# Mutating a minibinder against a cyclophilin-like domain

The target is a bacterial cyclophilin-like domain-containing protein.

Target sequence: MKINIRVRNEVVTATLIDSKTTQDFISLLPLTLTLEDHANTEKVSDLPRRLSTEDAPSGSDPAVGDIAYYAPWGNLAMYYNDFGYSNGLVILGKIDGDIEALNVPGSVEVTIELRSQ

Starting minibinder: SYKEPYNAMLKFFRQQGFTKEEMEEIMEKNMGGVHEDTPDEVILKAILASSKDLKKYVKGLIKEAKDEGADDEEKAFKRIKKNIDKEIKLLEQ

Predicted starting complex, target first:
Amino acid sequence: MKINIRVRNEVVTATLIDSKTTQDFISLLPLTLTLEDHANTEKVSDLPRRLSTEDAPSGSDPAVGDIAYYAPWGNLAMYYNDFGYSNGLVILGKIDGDIEALNVPGSVEVTIELRSQ
Amino acid sequence: SYKEPYNAMLKFFRQQGFTKEEMEEIMEKNMGGVHEDTPDEVILKAILASSKDLKKYVKGLIKEAKDEGADDEEKAFKRIKKNIDKEIKLLEQ
């Protein structure tokens, strides 16, 4: 299942895994979010509501390019540097190709939408 | 420069699964007066103090888990405390 992430003048695509958490995330789309840097490793934004984590692992080790939900804060994260294992982190999917469009200094506005088949 | 230890502390709170409220409460006590022109050594001392307060908070969670017989929680909090001890040692170097 694929989504579009529209940032500035570019659109990047991402591939989501099939899980209850991703189904919950998709139910929020389309979203316009202002992403901010956290710890110089990830772009993050709060979501309008918490997602289901009933089938999720207790934590995950994210990779560069991953899209994840951090349950303890209720926010969406997109990783551009290594972070390490994180308790409460649920991987949603991965950005297709490179992440340079998202790896910009400071806050960045994005629009996320489900990509039609 | 204080940016590296500050970012390490921000990462640590998320890695250990603390809520945003827990992080803000611990950090506001020691970091609330920090400004862009605060000397680096003062900022590093504030980061160290925040780490020591976090350790104290987790020690309370260990005691509660032990008193309630919550063995899995007790083990998890003890592991978190061990990781905090490592961060304190790095900051004291």

All structures and binding outcomes here are computed predictions, not assay measurements.

## Step 1

The binder takes three mutations: arginine 14 to glutamine, glutamine 16 to histidine and lysine 20 to isoleucine. Predicted outcome: looser than the starting design, which remains the running best.

Originally, Arg14 in helix 1 forms a salt bridge with target Glu42, hydrogen-bonds to Asn75 and lies against His38, Tyr70, Trp73 and Phe83. Binder Gln16 grazes target Asn87, and binder Lys20 rests on target Trp73. The variant cannot be placed reliably. Losing the salt bridge is a plausible cause, but no mutation is isolated.

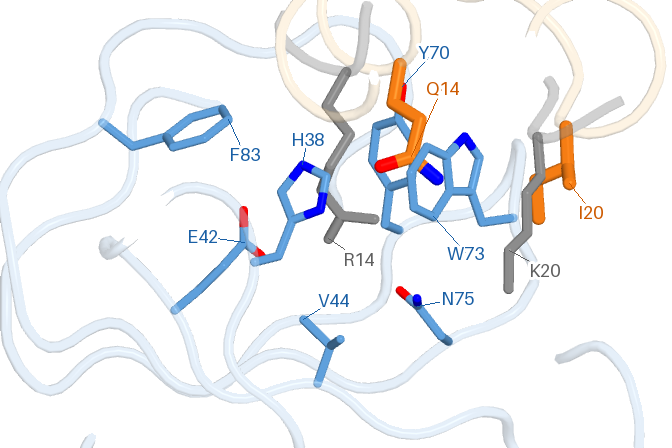
Arginine 14 to glutamine and lysine 20 to isoleucine, overlaid on the earlier pose near target Glu42 and Trp73, with old side chains gray, new ones orange and target residues blue. Only one of the repeated predictions is pictured each time, with dashes for its possible hydrogen bonds; some don't hold up in repeat predictions, and the text doesn't count them.

## Step 2

Once leucine 10 goes to methionine, arginine 14 to phenylalanine and phenylalanine 18 to valine, the binder is expected to grip more loosely than the running best.

Beforehand, binder Leu10 and Phe18 make backbone hydrogen bonds to target His38 and Trp73, respectively. Afterward, no dependable pose emerges. Phenylalanine at 14 might suit the aromatic surroundings, but it cannot pair with target Glu42's charge.

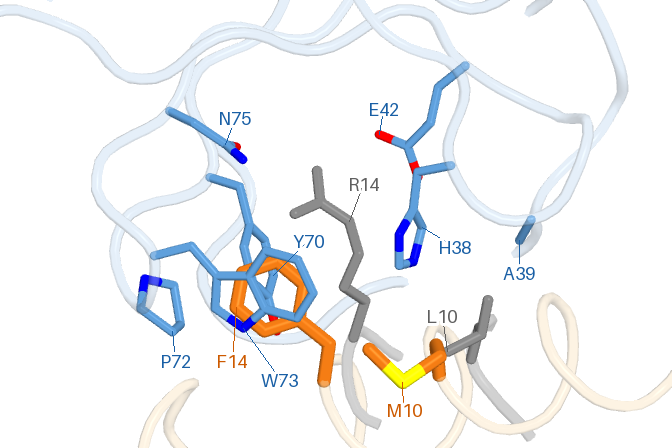
Arginine 14 to phenylalanine and leucine 10 to methionine, overlaid on the earlier pose near target His38, Ala39 and Glu42.

## Step 3

If the binder's phenylalanine 18 is changed to isoleucine alone, the target is predicted to find it a much tighter partner. This becomes the running best.

The loop residue keeps its backbone hydrogen bond to target Trp73. The gains lie nearby: binder Leu10 meets target His38, binder Phe13 meets target Trp73, and binder Gly17 bonds backbone to backbone with target Asn87. The smaller, branched side chain may let the loop and helix 1 settle more closely.

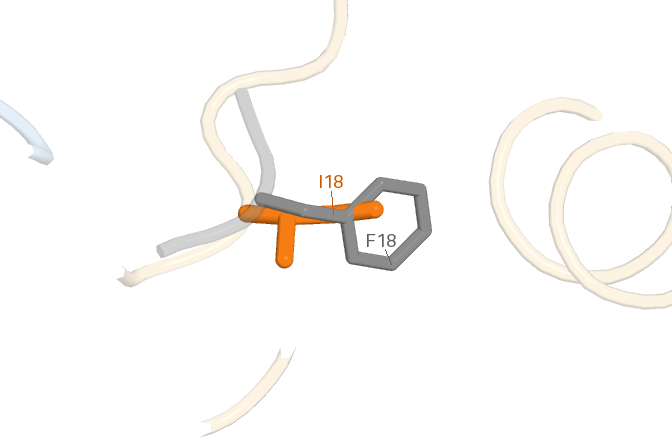
Phenylalanine 18 to isoleucine, with no target residue close enough to draw.

## Step 4

Mutating threonine 19 to proline sharply lowers the binder's predicted affinity.

Either loop residue only brushes target Pro72 and Trp73. Although some contacts form elsewhere, backbone hydrogen bonds from binder Arg14 to target Ser86 and binder Gln16 to target Asn87 disappear. Proline's rigid ring may distort the loop.

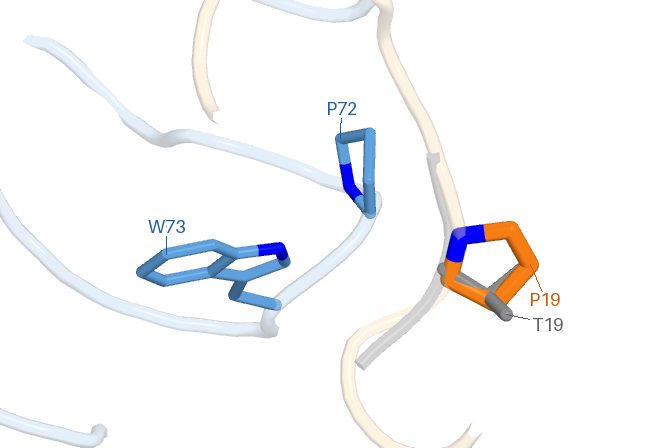
Threonine 19 to proline beside target Pro72 and Trp73.

## Step 5

Applied to the running best, methionine 23 to tyrosine is computed to be roughly neutral for binding, and is not kept.

Both side chains lean from helix 2 onto target Trp73, suggesting that either bulky group can cover the ring. Other contacts lapse at little apparent cost, including binder Phe13 with that tryptophan and binder Gln16 with target Asn87.

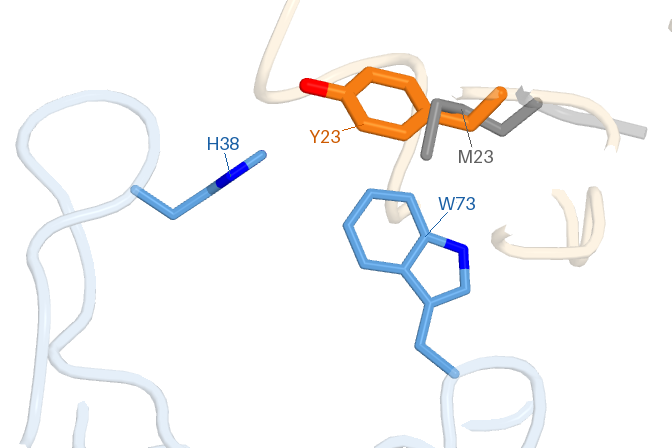
Methionine 23 to tyrosine beside target His38 and Trp73.

## Step 6

The binder mutation is valine 42 to glutamate. Predicted outcome: far looser than the running best.

This helix 3 position makes no lasting target contact in either form. Yet binder Leu10 stops resting on target His38, and binder Arg14 loses its bond to target Ser86. A charge replacing a hydrophobic side chain may disturb the binder's own packing.

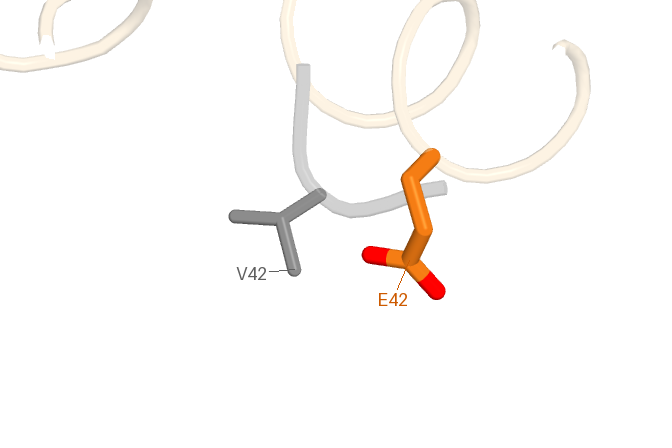
Valine 42 to glutamate, with no target residue in drawing range.

## Step 7

Once arginine 14 is changed to lysine, the modelled binder grips far more loosely than the running best.

Lysine preserves the salt bridge to target Glu42 but gives up contact with target His38 and hydrogen bonds to Asn75 and Ser86. Charge alone seems insufficient: arginine's flat guanidinium group can also lie against rings and donate hydrogen bonds in several directions.

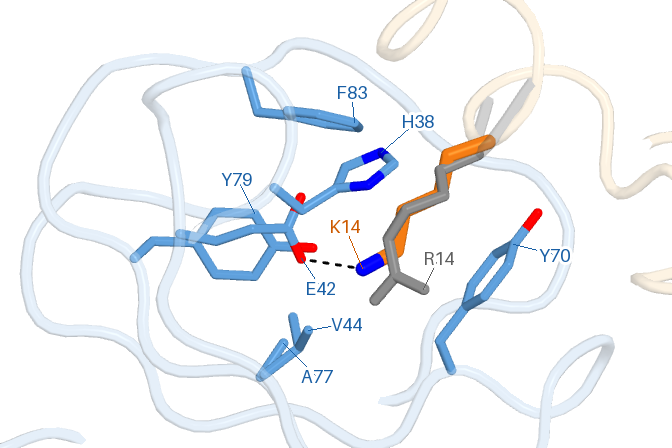
Arginine 14 to lysine among target His38, Glu42, Tyr70 and Phe83.

## Step 8

If phenylalanine 77 is mutated to tyrosine, the binder is predicted to be a much looser partner.

Phe77 in helix 4 sits against target Tyr85 and Asn87, whereas tyrosine only skims Asn87. Binder Gln16 and Gly17 also lose their backbone bonds to that asparagine. The added hydroxyl may be hard to accommodate here.

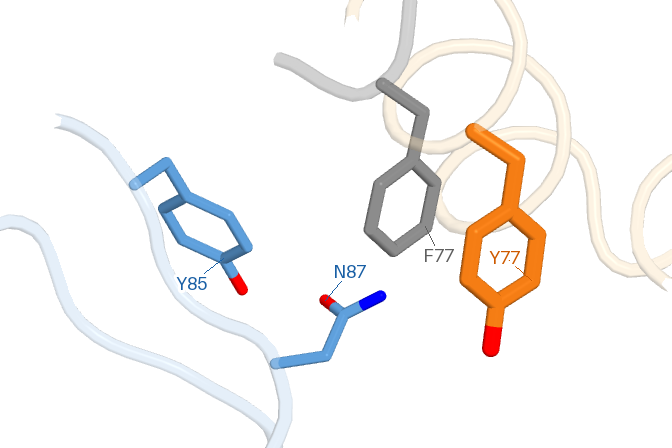
Phenylalanine 77 to tyrosine beside target Tyr85 and Asn87.

## Step 9

Changing glutamine 16 to proline greatly lowers the binder's computed affinity.

Proline touches target Pro72 and Asn87, but the backbone hydrogen bond to Asn87 goes. Binder Arg14 and Gln15 also lose bonds to target Ser86 and Phe83, respectively. Lacking an amide hydrogen and restricting the backbone, proline probably reshapes this loop.

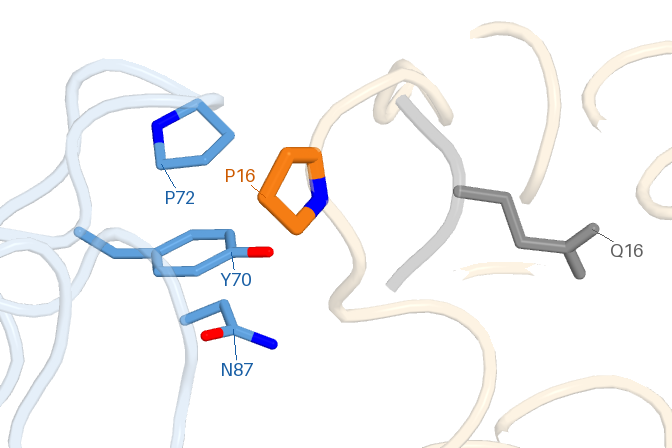
Glutamine 16 to proline near target Tyr70, Pro72 and Asn87, with the old binder overlaid on the new pose.

## Step 10

Applied together to the running best, lysine 3 to glutamate, methionine 23 to tyrosine and arginine 79 to lysine are predicted to disfavor binding.

Binder positions 3 and 79 have no persistent target contact before or after, and position 23 still covers target Trp73. Hydrogen bonds from binder Gly17 to target Asn87 and binder Glu73 to target Ser58 vanish. Since Tyr23 alone is about neutral, the other mutations or the combination probably account for the decline.

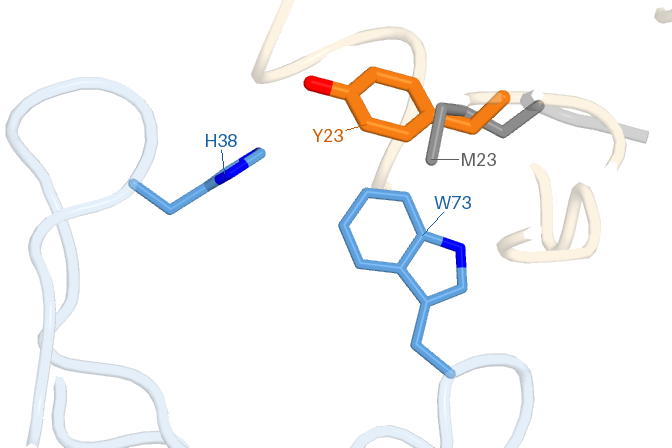
Methionine 23 to tyrosine near target His38 and Trp73.

## Step 11

The binder mutation is lysine 11 to glutamate. Predicted outcome: much looser than the running best.

This helix 1 position still touches target Phe83 and adds Ala39. However, binder Leu10 loses its backbone bond to target His38, and binder Arg14 its packing against target Glu42. The new negative charge may be unwelcome near target Glu42 and Asp82.

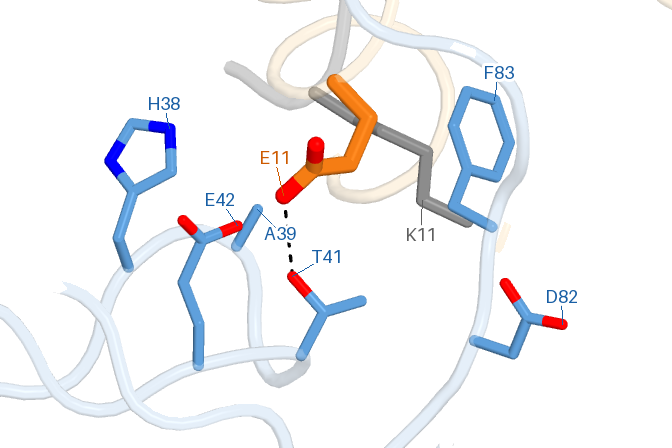
Lysine 11 to glutamate near target Ala39, Glu42, Asp82 and Phe83.

## Step 12

Once glutamate 28 goes to alanine, aspartate 40 to proline and aspartate 71 to lysine, the binder is expected to hold the target far more loosely.

These positions, in helices 2, 3 and 4, never engage the target steadily. Still, binder Leu10 and Arg14 lose backbone bonds to target His38 and Ser86, respectively. A shift in the fold is possible, but the contacts do not identify a cause.

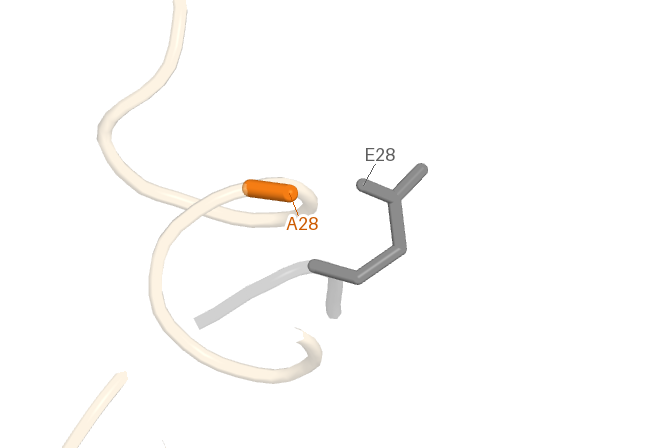
Glutamate 28 to alanine, with no target residue near enough to show.

## Step 13

If glutamine 15 to methionine, threonine 19 to tryptophan and lysine 20 to valine are built into the binder, the target is predicted to find it a far looser partner.

In the running best, loop residue Gln15 lies against target Phe83 and hydrogen-bonds to its backbone, while binder Thr19 and Lys20 border target Trp73. The variant has no trustworthy pose. Methionine lacks glutamine's polar amide, one possible contributor among the three changes.

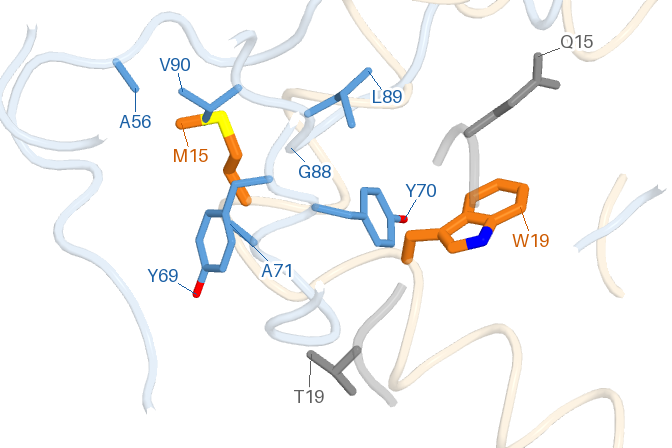
Glutamine 15 to methionine and threonine 19 to tryptophan, overlaid on the earlier pose with target Tyr69, Tyr70 and Leu89.

## Step 14

Introducing glutamine 15 to tyrosine, glutamate 73 to lysine and isoleucine 80 to valine steeply lowers the binder's predicted affinity.

The mutations replace Gln15's amide with a bulky ring, reverse the charge of a helix 4 residue bonded to target Ser58, and shorten another that grazes target Tyr85. Any could matter, and the resulting pose is too uncertain to interpret.

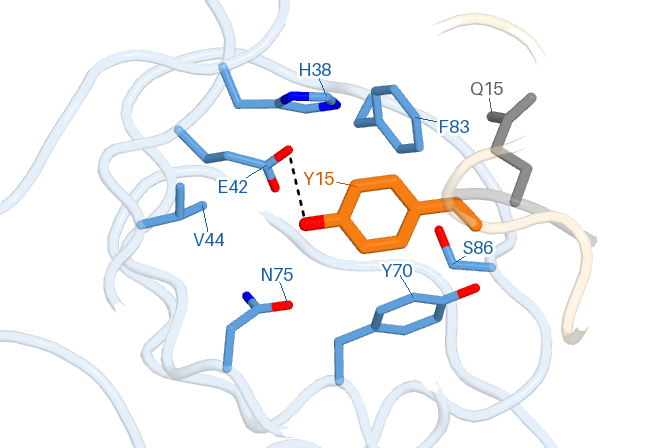
Glutamine 15 to tyrosine with target Tyr70, Phe83 and Ser86.

## Step 15

Applied to the running best, alanine 8 to asparagine, methionine 23 to tyrosine and phenylalanine 77 to isoleucine are predicted to favor binding. All three join Ile18 in the new running best.

Binder position 8 stays off the interface, Tyr23 retains target Trp73, and Ile77 leaves target Tyr85 and only skims Asn87. Binder Lys11 gains contact with target Thr41, and binder Gln15 with target Ser86, while some other contacts lapse. No single mutation can take the credit. Phe77's contacts appear dispensable here, so their loss alone may not explain step 8.

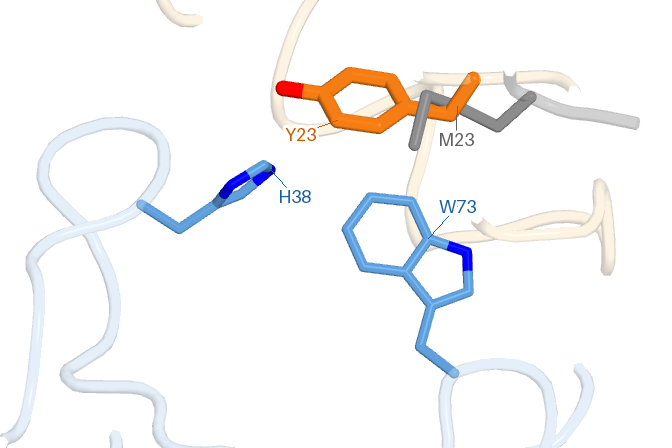
Methionine 23 to tyrosine alongside target His38 and Trp73.

## Step 16

The binder mutations are asparagine 7 to valine, glutamine 15 to leucine and glutamine 16 to tyrosine. Predicted outcome: far looser than the running best.

Val7 barely reaches target Ala39, where asparagine rested, and Tyr16 loses glutamine's faint contacts. Leu15 forfeits the hydrogen bonds to target Phe83 and Asn87, plausibly the main cost, though it is not tested alone.

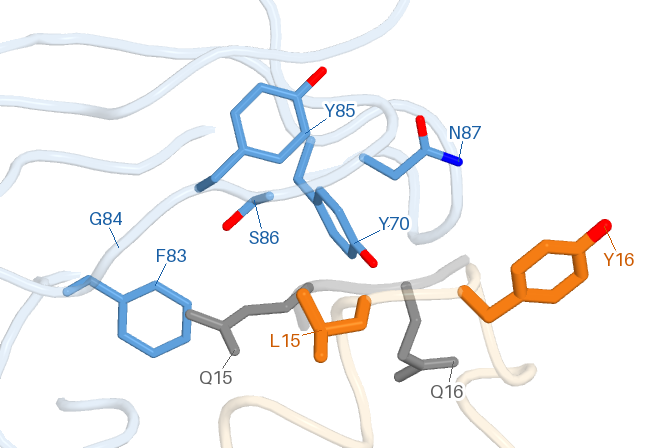
Glutamine 15 to leucine and glutamine 16 to tyrosine near target Phe83, Tyr85 and Asn87.

## Step 17

Once threonine 19 goes to tryptophan, lysine 20 to leucine and isoleucine 80 to phenylalanine, the binder is expected to grip much more loosely.

In the running best, Lys20 lies on target Trp73 and forms a salt bridge with target Asp46, which leucine cannot do. Binder positions 19 and 80 only brush the target, and larger rings may fit poorly. Without a reliable pose, both explanations remain tentative.

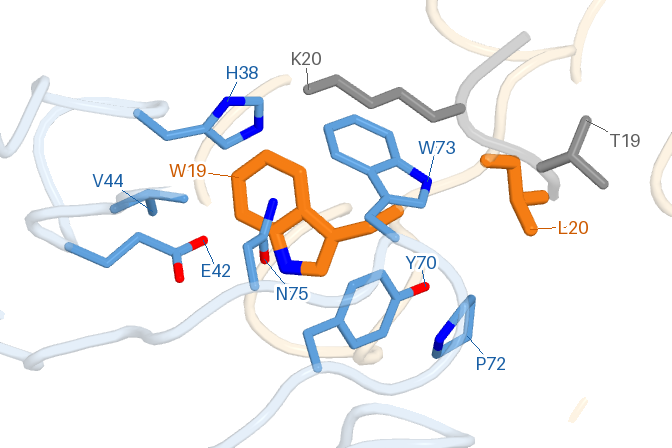
Lysine 20 to leucine and threonine 19 to tryptophan, overlaid on the earlier pose near target Pro72 and Trp73.

## What this target wants

The overall best is the step 15 design, predicted to bind far better than the start. It carries Asn8, Ile18, Tyr23 and Ile77.

Final sequence: SYKEPYNNMLKFFRQQGITKEEYEEIMEKNMGGVHEDTPDEVILKAILASSKDLKKYVKGLIKEAKDEGADDEEKAIKRIKKNIDKEIKLLEQ

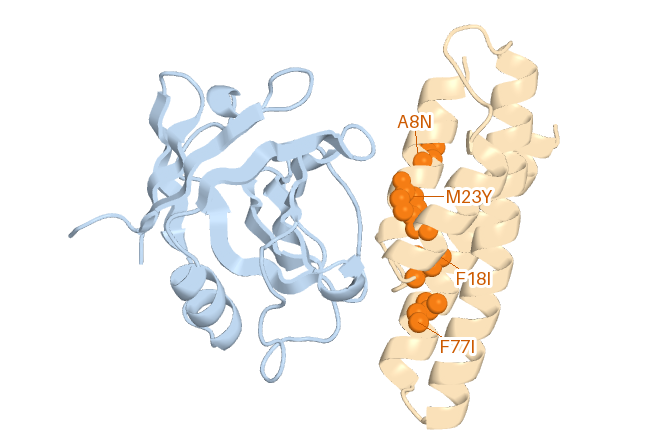
The final complex, with the target pale blue, the binder pale orange and side chains that differ from the start as orange spheres.

The predictions favor arginine at binder position 14, paired with target Glu42 amid His38, Tyr70 and Trp73; even lysine falls well short. Beside it, they favor keeping binder Leu10 against target His38 and Ala39, and lysine over glutamate at 11.

In the binder's loop, they favor isoleucine over phenylalanine at 18, the only improvement traced to one mutation. Glutamine at 15 supplies hydrogen bonds to the target backbone, and lysine at 20 in helix 2 reaches target Asp46 and Trp73. Both appear worth keeping, although neither is mutated alone. Methionine or tyrosine at binder position 23 can cover the same tryptophan.

The predictions disfavor proline at binder positions 16 and 19, tyrosine at 77 and glutamate at 42. That last position has no steady target contact, suggesting that the interface also depends on the fold behind it.